Biochemist: Our target is a regulator of ribonuclease activity B domain-containing protein from Paracoccaceae, and the stretch modelled may be only one domain of it. Its sequence is: MSDWDYEHQKAVTALTLKQIAEEGDLDEAVEVTLDLEFLPGDGADAEACAKALTSFGYEVEVQEDGMISASIGGVPLTLDGVWTQEERATKIALTRGYTPDGWGFWEP
The starting binder is a minibinder of 70 residues: SLLDRGRFEYVWVRQRPFPGDPDVLLTPIYRVRRDPDDPRIVYVTVWLIVEDPDGELSIVPIGEFEFRLR
What does the site look like?

Structural biologist: It has two main parts. One is a helical face on the target running from H8 through A11, V12, L15 and T16 to Q19, I20 and E23. The other is a strand, W103 to W106, with P100, D101 and G102 leading into it. Acidic residues, among them D25, E37, E86 and E107, lie around them. In the starting model, the binder's first strand pairs with the target's strand through backbone hydrogen bonds, F8 to F105 and Y10 to W103. Its other strands set I29, W47, I49, L57 and I59 against the helices. Structures and binding outcomes here are all computed from predicted interfaces; nothing has been measured.

Biochemist: The first step pairs two replacements, V13A and L25F. V13 is in a loop, just within reach of the target's D101, and L25, on the second strand, rests against H8. Is this variant going to bind the target worse?

Structural biologist: No, about equally, by prediction, so the working design stays as it was. A13 still only grazes D101, and F25 finds no lasting partner. I49 also loses its contact with V12. Perhaps L25's contact with H8 was contributing little, but the two replacements can't be separated.

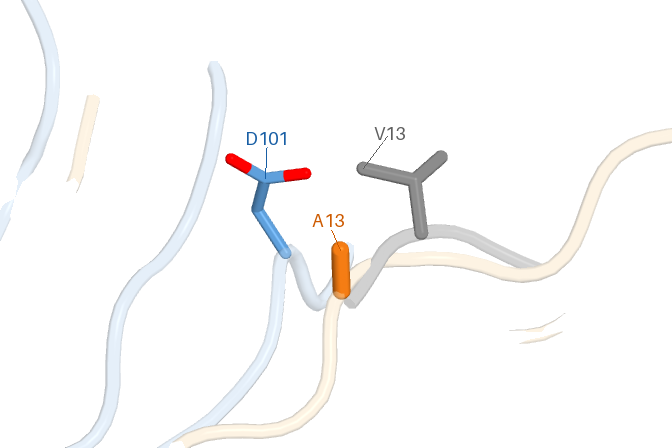
Close-up of V13A, with the old side chain gray, the new one orange and the target's D101 blue. Throughout, dashed lines are the polar contacts of just the one model drawn; a bond that most other predictions lack is treated as absent in the text.

Biochemist: Next is S58T, on the fourth strand, where S58 comes only marginally near L15. Would that be considered an affinity-maturing change?

Structural biologist: No, predicted affinity stays flat, and S58 is kept. T58 has the same marginal contact with L15, while T27 lets go of V12. Threonine adds just one methyl group to serine, so a small effect is unsurprising.

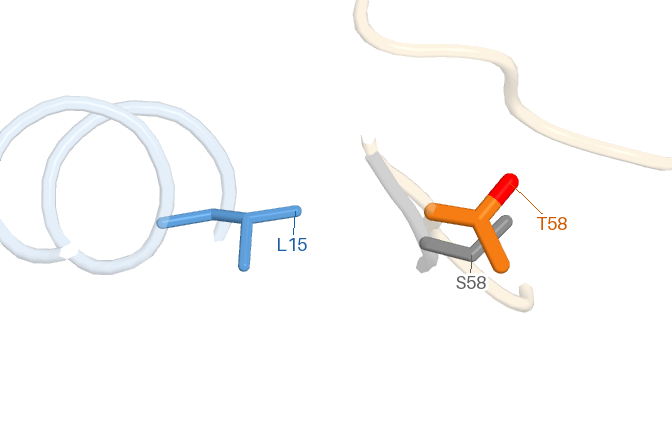
Close-up of S58T beside the target's L15.

Biochemist: R31K, then. R31 is on the second strand and forms a salt bridge with the target's E107. Does the variant bind less or more avidly than the working design?

Structural biologist: Equally avidly, as far as the model can tell, so R31 remains. K31 keeps the salt bridge with E107 and adds one with D25, though T27 again loses V12. The likely reason is that both side chains carry the positive charge this acidic corner can use.

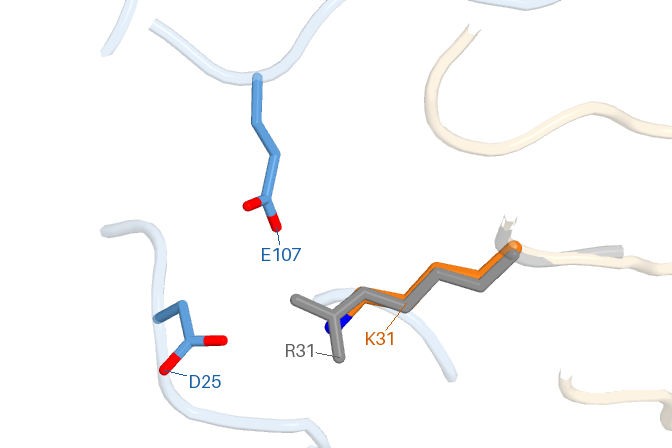
Close-up of R31K with the target's D25 and E107.

Biochemist: Now G6R, near the start of the binder, where G6 sits at the fringe of E107. How would you classify it: affinity-enhancing, affinity-reducing or neutral?

Structural biologist: Neutral, on the predictions, and G6 stays. R6 makes no steady contact with the target, even with E107 close to the original glycine. Elsewhere, R14 gains a salt bridge with D101. A positive charge probably helps only when it actually settles against an acid.

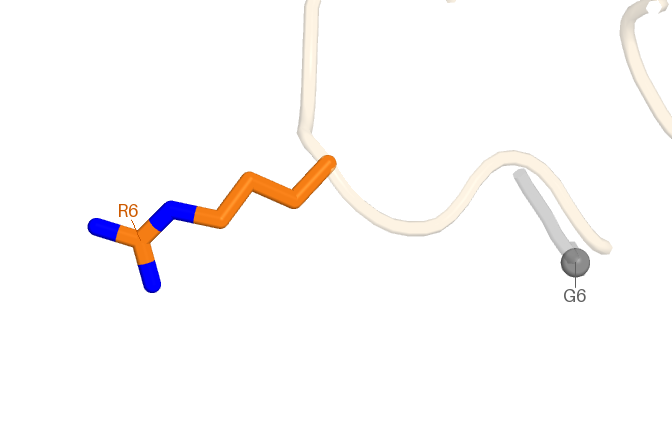
Close-up of G6R, with the old binder laid onto the new pose and no target residue near enough to be drawn.

Biochemist: F8V touches a busier residue. F8, on the first strand, lies against I20, F105 and E107 and shares a backbone hydrogen bond with F105. Does the replacement hurt binding?

Structural biologist: No, predicted binding is essentially unchanged, and the working design keeps F8. That is surprising, because V8 holds none of those contacts steadily. Valine is smaller and not aromatic, which may explain the lost packing, but the contacts don't explain why the loss costs nothing.

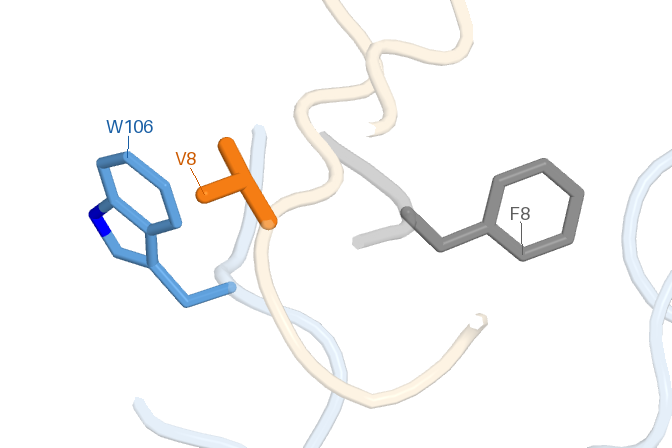
Close-up of F8V, with the old binder laid onto the new pose and the target's W106 drawn.

Biochemist: The same position again, with a larger aliphatic side chain: F8L, replacing the same phenylalanine and its contacts. Is this one going to bind the target worse?

Structural biologist: Again the prediction is no, about equally, and F8 is retained. L8 keeps its packing on F105 but not the contacts with I20 and E107, nor the backbone hydrogen bond. Taken with F8V, this suggests that the phenylalanine's contacts matter less to the starting design than their number implies.

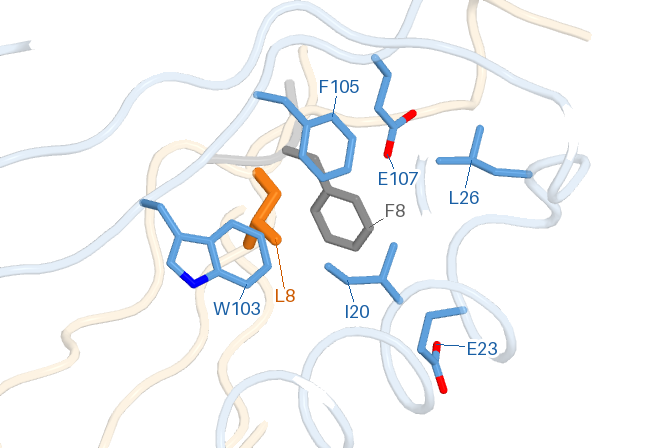
Close-up of F8L among the target's I20, E23, L26, W103, F105 and E107.

Biochemist: V11R moves along the same strand. V11 only skims D101 and W103. Would the arginine be considered affinity-maturing?

Structural biologist: Yes, it is predicted to mature affinity, and V11R is carried forward in the working design. R11 forms a salt bridge with D101, a natural match of opposite charges that valine couldn't make. The binder also shifts on the target: G6 now pairs with E107 through the backbone, and R7 packs on G104 and F105. The gain may therefore owe something to the new pose as well.

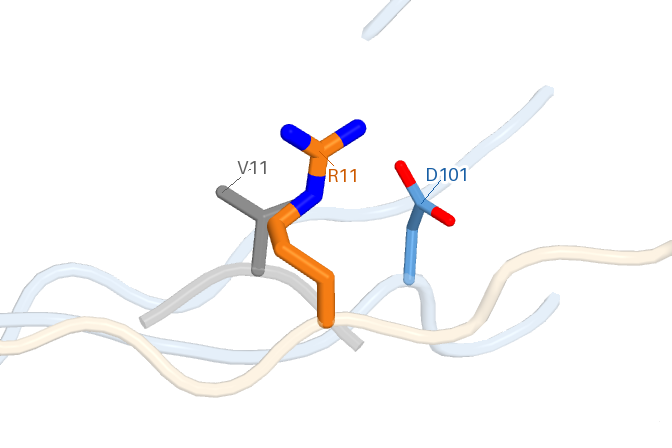
Close-up of V11R near the target's D101.

Biochemist: From that design, Q15R. Q15 is in the loop after the first strand and has no steady contact with the target. Less or more avidly?

Structural biologist: Equally avidly, according to the model, so Q15 stays for now. R15 does reach the target, packing on D101 and hydrogen-bonding to it through its own backbone, but the binder sits in a different pose. The new contacts may simply be offset by what the move changes elsewhere.

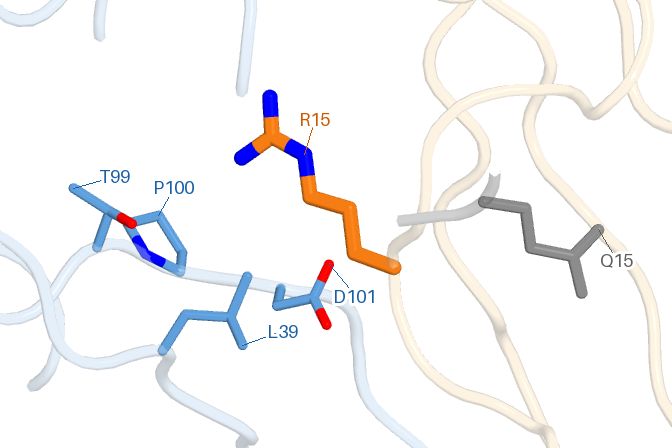
Close-up of Q15R, with the old binder laid onto the new pose, near the target's L39, T99, P100 and D101.

Biochemist: Next, Q15R returns together with E9W. E9 is on the first strand, in slight contact with W103 and G104, and Q15 still touches nothing steadily. Affinity-enhancing, affinity-reducing or neutral?

Structural biologist: Affinity-enhancing, by prediction, and both replacements enter the working design. W9 packs on I20, E23, F105 and E107, hydrogen-bonds to E107, and pairs with F105 through the backbone. R15 now rests on H8. The pose shifts too, and R7 gains a salt bridge and backbone pairing with E107. A large aromatic side chain plausibly suits this mixed surface better than a glutamate beside acids. Q15R alone was neutral, so W9 seems to matter, though E9W hasn't been tried by itself.

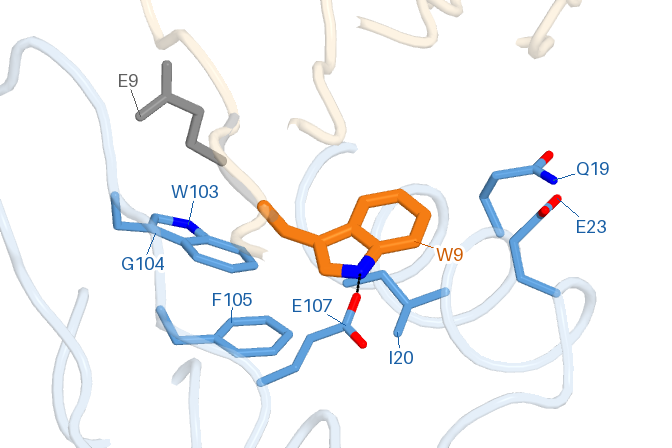
Close-up of E9W with the target's Q19, I20, E23, W103, G104, F105 and E107.

Biochemist: Then W9F asks whether any aromatic will do. You've just listed what W9 touches. Does the replacement hurt the binder's binding?

Structural biologist: Yes, it is predicted to hurt binding, and W9 stays. F9 is left with only slight contact with W103 and G104. The pose moves, and R7 gives up its packing and backbone pairing with E107. Phenylalanine is smaller and has no side-chain group for a hydrogen bond, so it probably can't replace what tryptophan does here.

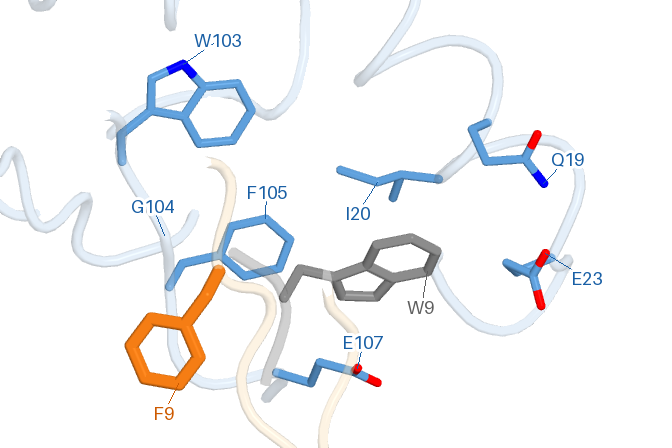
Close-up of W9F with the target's Q19, I20, E23, W103, G104, F105 and E107.

Biochemist: On the fourth strand, I59Q. In the current model, I59 packs on the target's Q19. Is the glutamine variant going to bind worse?

Structural biologist: Yes, worse, on the predictions, so I59 is kept. Q59 does form a hydrogen bond with Q19, and W9 picks up a contact with the same residue. The likely problem is polarity: one hydrogen bond may not repay the loss of a greasy side chain near L15.

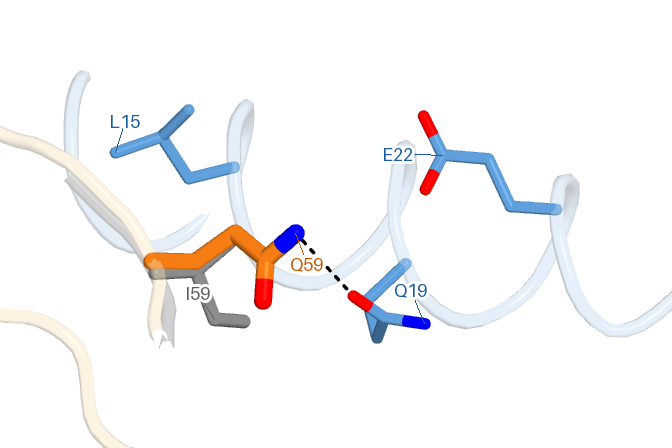
Close-up of I59Q with the target's L15, Q19 and E22.

Biochemist: Two at once: F8W and L57I. F8 now packs on W106, while L57, on the fourth strand, packs on H8, A11 and L15. Would this pair be considered affinity-maturing?

Structural biologist: No, it is expected to erode affinity, and neither replacement is kept. W8 still packs on W106, and I57 still packs on A11 and L15 but misses H8. The differently branched isoleucine may fit the helix less well, yet the loss can't be assigned to either replacement.

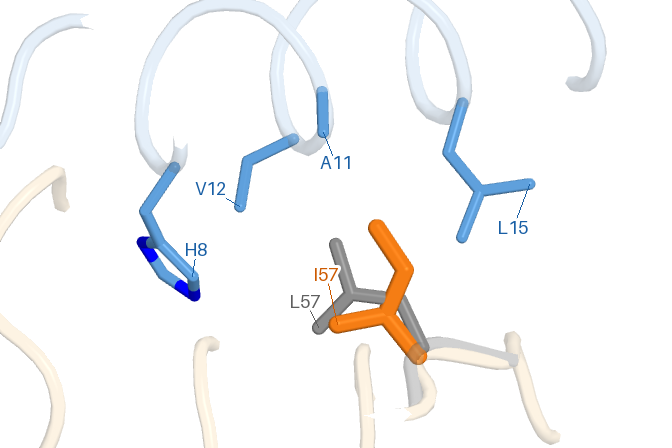
Close-up of L57I against the target's H8, A11, V12 and L15.

Biochemist: Another pair, R5M and R7H. R5 packs on W106. R7 packs on E107, with both a salt bridge and backbone pairing there. Does the variant bind less or more avidly than the working design?

Structural biologist: Equally avidly, in the prediction, so both arginines remain. M5 has no steady contact, and L2 comes away from W106. H7 keeps the packing and backbone pairing with E107 but not the salt bridge. Perhaps those retained contacts do most of the work at position 7.

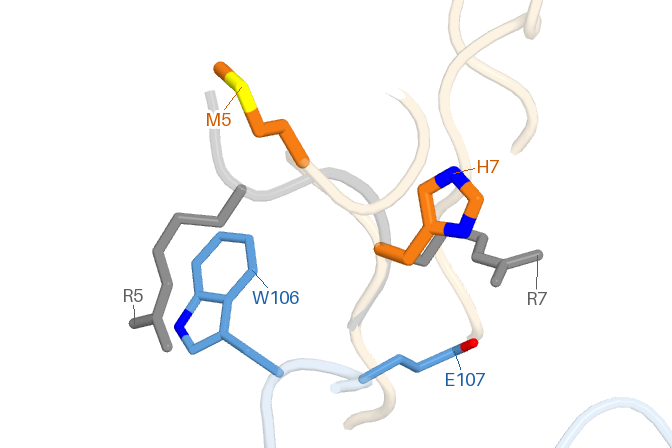
Close-up of R7H and R5M with the target's W106 and E107.

Biochemist: R11I revisits the arginine. In the current pose, R11 hydrogen-bonds to Q9, including its backbone, and to T13, and has a salt bridge with E86. It also packs on V12, T16 and W103 and pairs with W103 through the backbone. How would you classify the replacement?

Structural biologist: Affinity-reducing, by prediction, and R11 stays. I11 keeps the packing on T16 and W103 and the backbone pairing, but loses the salt bridge and the side-chain hydrogen bonds. V13 and R14 pick up new contacts, evidently without making up the difference. Isoleucine has neither charge nor hydrogen-bonding groups to offer this polar pocket.

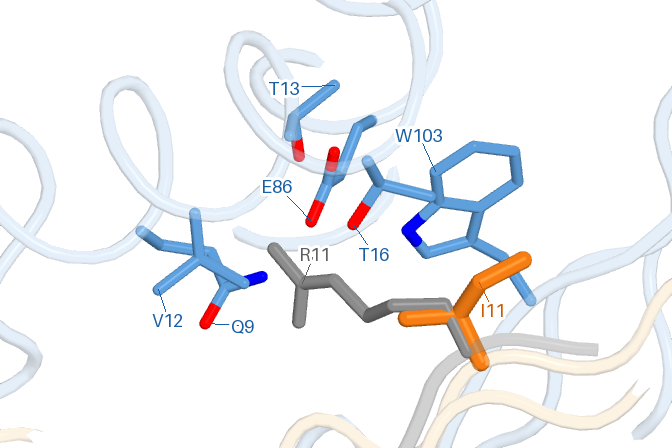
Close-up of R11I with the target's Q9, V12, T13, T16, E86 and W103.

Biochemist: Now L2Y with W9M. L2 packs on W106, and W9 has the contacts you described with I20, E23, F105 and E107. Does this pair hurt binding?

Structural biologist: Yes, the model expects weaker binding, and the working design is unchanged. Y2 still packs on W106. M9 now touches only W106, and Y10 loses E37, G102 and W103, despite new polar contacts from R15, R31 and E51. Methionine lacks tryptophan's aromatic surface and hydrogen-bonding group, a plausible reason, though L2Y hasn't been separated from it.

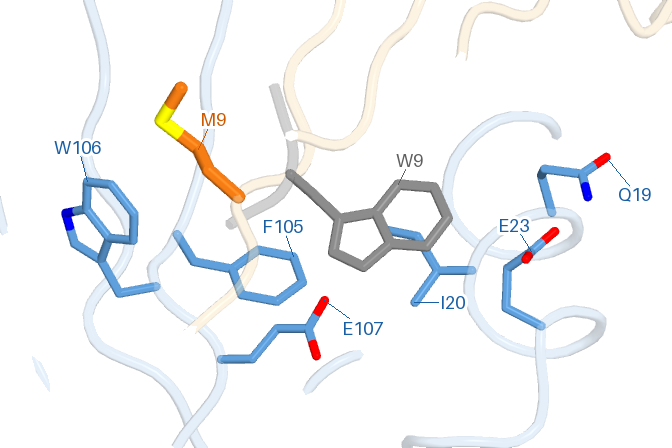
Close-up of W9M with the target's Q19, I20, E23, F105, W106 and E107.

Biochemist: W12E is a drastic change in character. W12, on the first strand, has only slight contact with D101 and G102. Is the glutamate variant going to bind the target worse?

Structural biologist: No, better, according to the predictions, and W12E joins the working design. The contacts don't explain it: E12 has the same slight contact with D101 and G102, and L2 even loses W106. Nor does a negative charge near D101 look helpful. At most, a large greasy side chain may have been poorly used at a spot with so little contact.

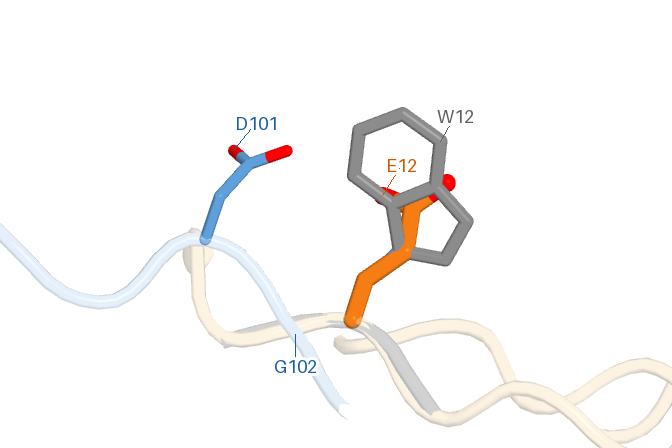
Close-up of W12E beside the target's D101 and G102.

Biochemist: R31K comes back in this new setting. R31 now packs on D25 and has salt bridges with D25 and E107. Would lysine be considered affinity-maturing here?

Structural biologist: No, predicted affinity stays flat, as it did in the starting design, and R31 is kept. K31 has salt bridges with E23 and D25 instead, and Y10 gains hydrogen bonds to D101 and to the backbone of G102. Again, either positive side chain seems able to find an acid here.

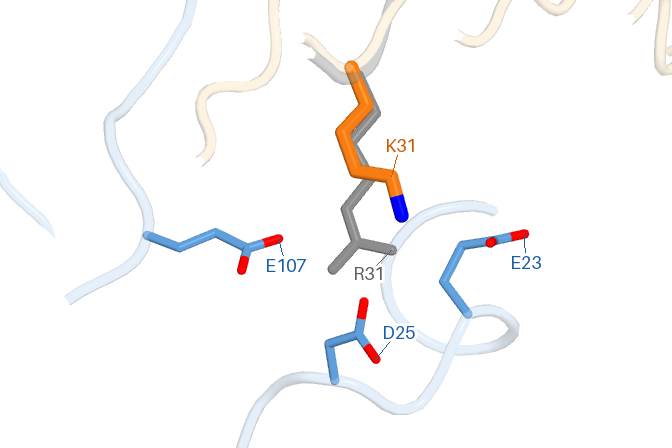
Close-up of R31K with the target's E23, D25 and E107.

Biochemist: So which design is the overall best?

Structural biologist: The one with E9W, V11R, W12E and Q15R. It is predicted to bind far better than the starting design, with a confidently modelled interface. Its sequence is: SLLDRGRFWYREVRRRPFPGDPDVLLTPIYRVRRDPDDPRIVYVTVWLIVEDPDGELSIVPIGEFEFRLR

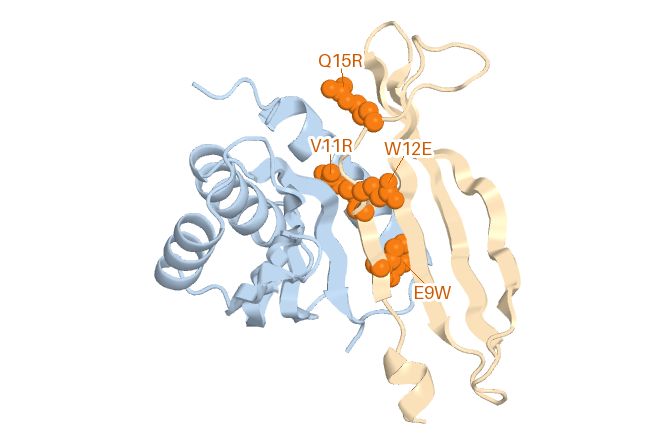
The whole final complex, with the target pale blue, the binder pale orange and the side chains that differ from the start shown as orange spheres.

Biochemist: What, then, does this target want from a binder?

Structural biologist: The predictions favor a first strand that pairs with the target's W103 to W106 strand and carries two key side chains. Position 11 wants arginine, which can meet acids and polar groups around Q9, T13 and E86; valine and isoleucine both ranked lower. Position 9 wants tryptophan, lying over I20, E23, F105 and E107. Phenylalanine was worse there, and methionine was worse in a pair.

Biochemist: And the other positions?

Structural biologist: Against the helices, keep position 59 greasy, since glutamine lost ground despite its hydrogen bond. Leucine at 57 is the safer choice, although isoleucine was tried only alongside F8W. Position 31 needs a positive charge near D25 and E107, and arginine and lysine serve equally. Position 12 favors glutamate over tryptophan, for reasons the contacts don't show. Arginine at 15 is less certain: it was neutral alone and part of a gain with W9.

Biochemist: What should a designer avoid?

Structural biologist: Trading away the charge at 11 or the tryptophan at 9, and putting a polar side chain at 59. Counting contacts is also risky: F8 lost most of its contacts in the starting design at no predicted cost, and the gain at 12 came without any new ones.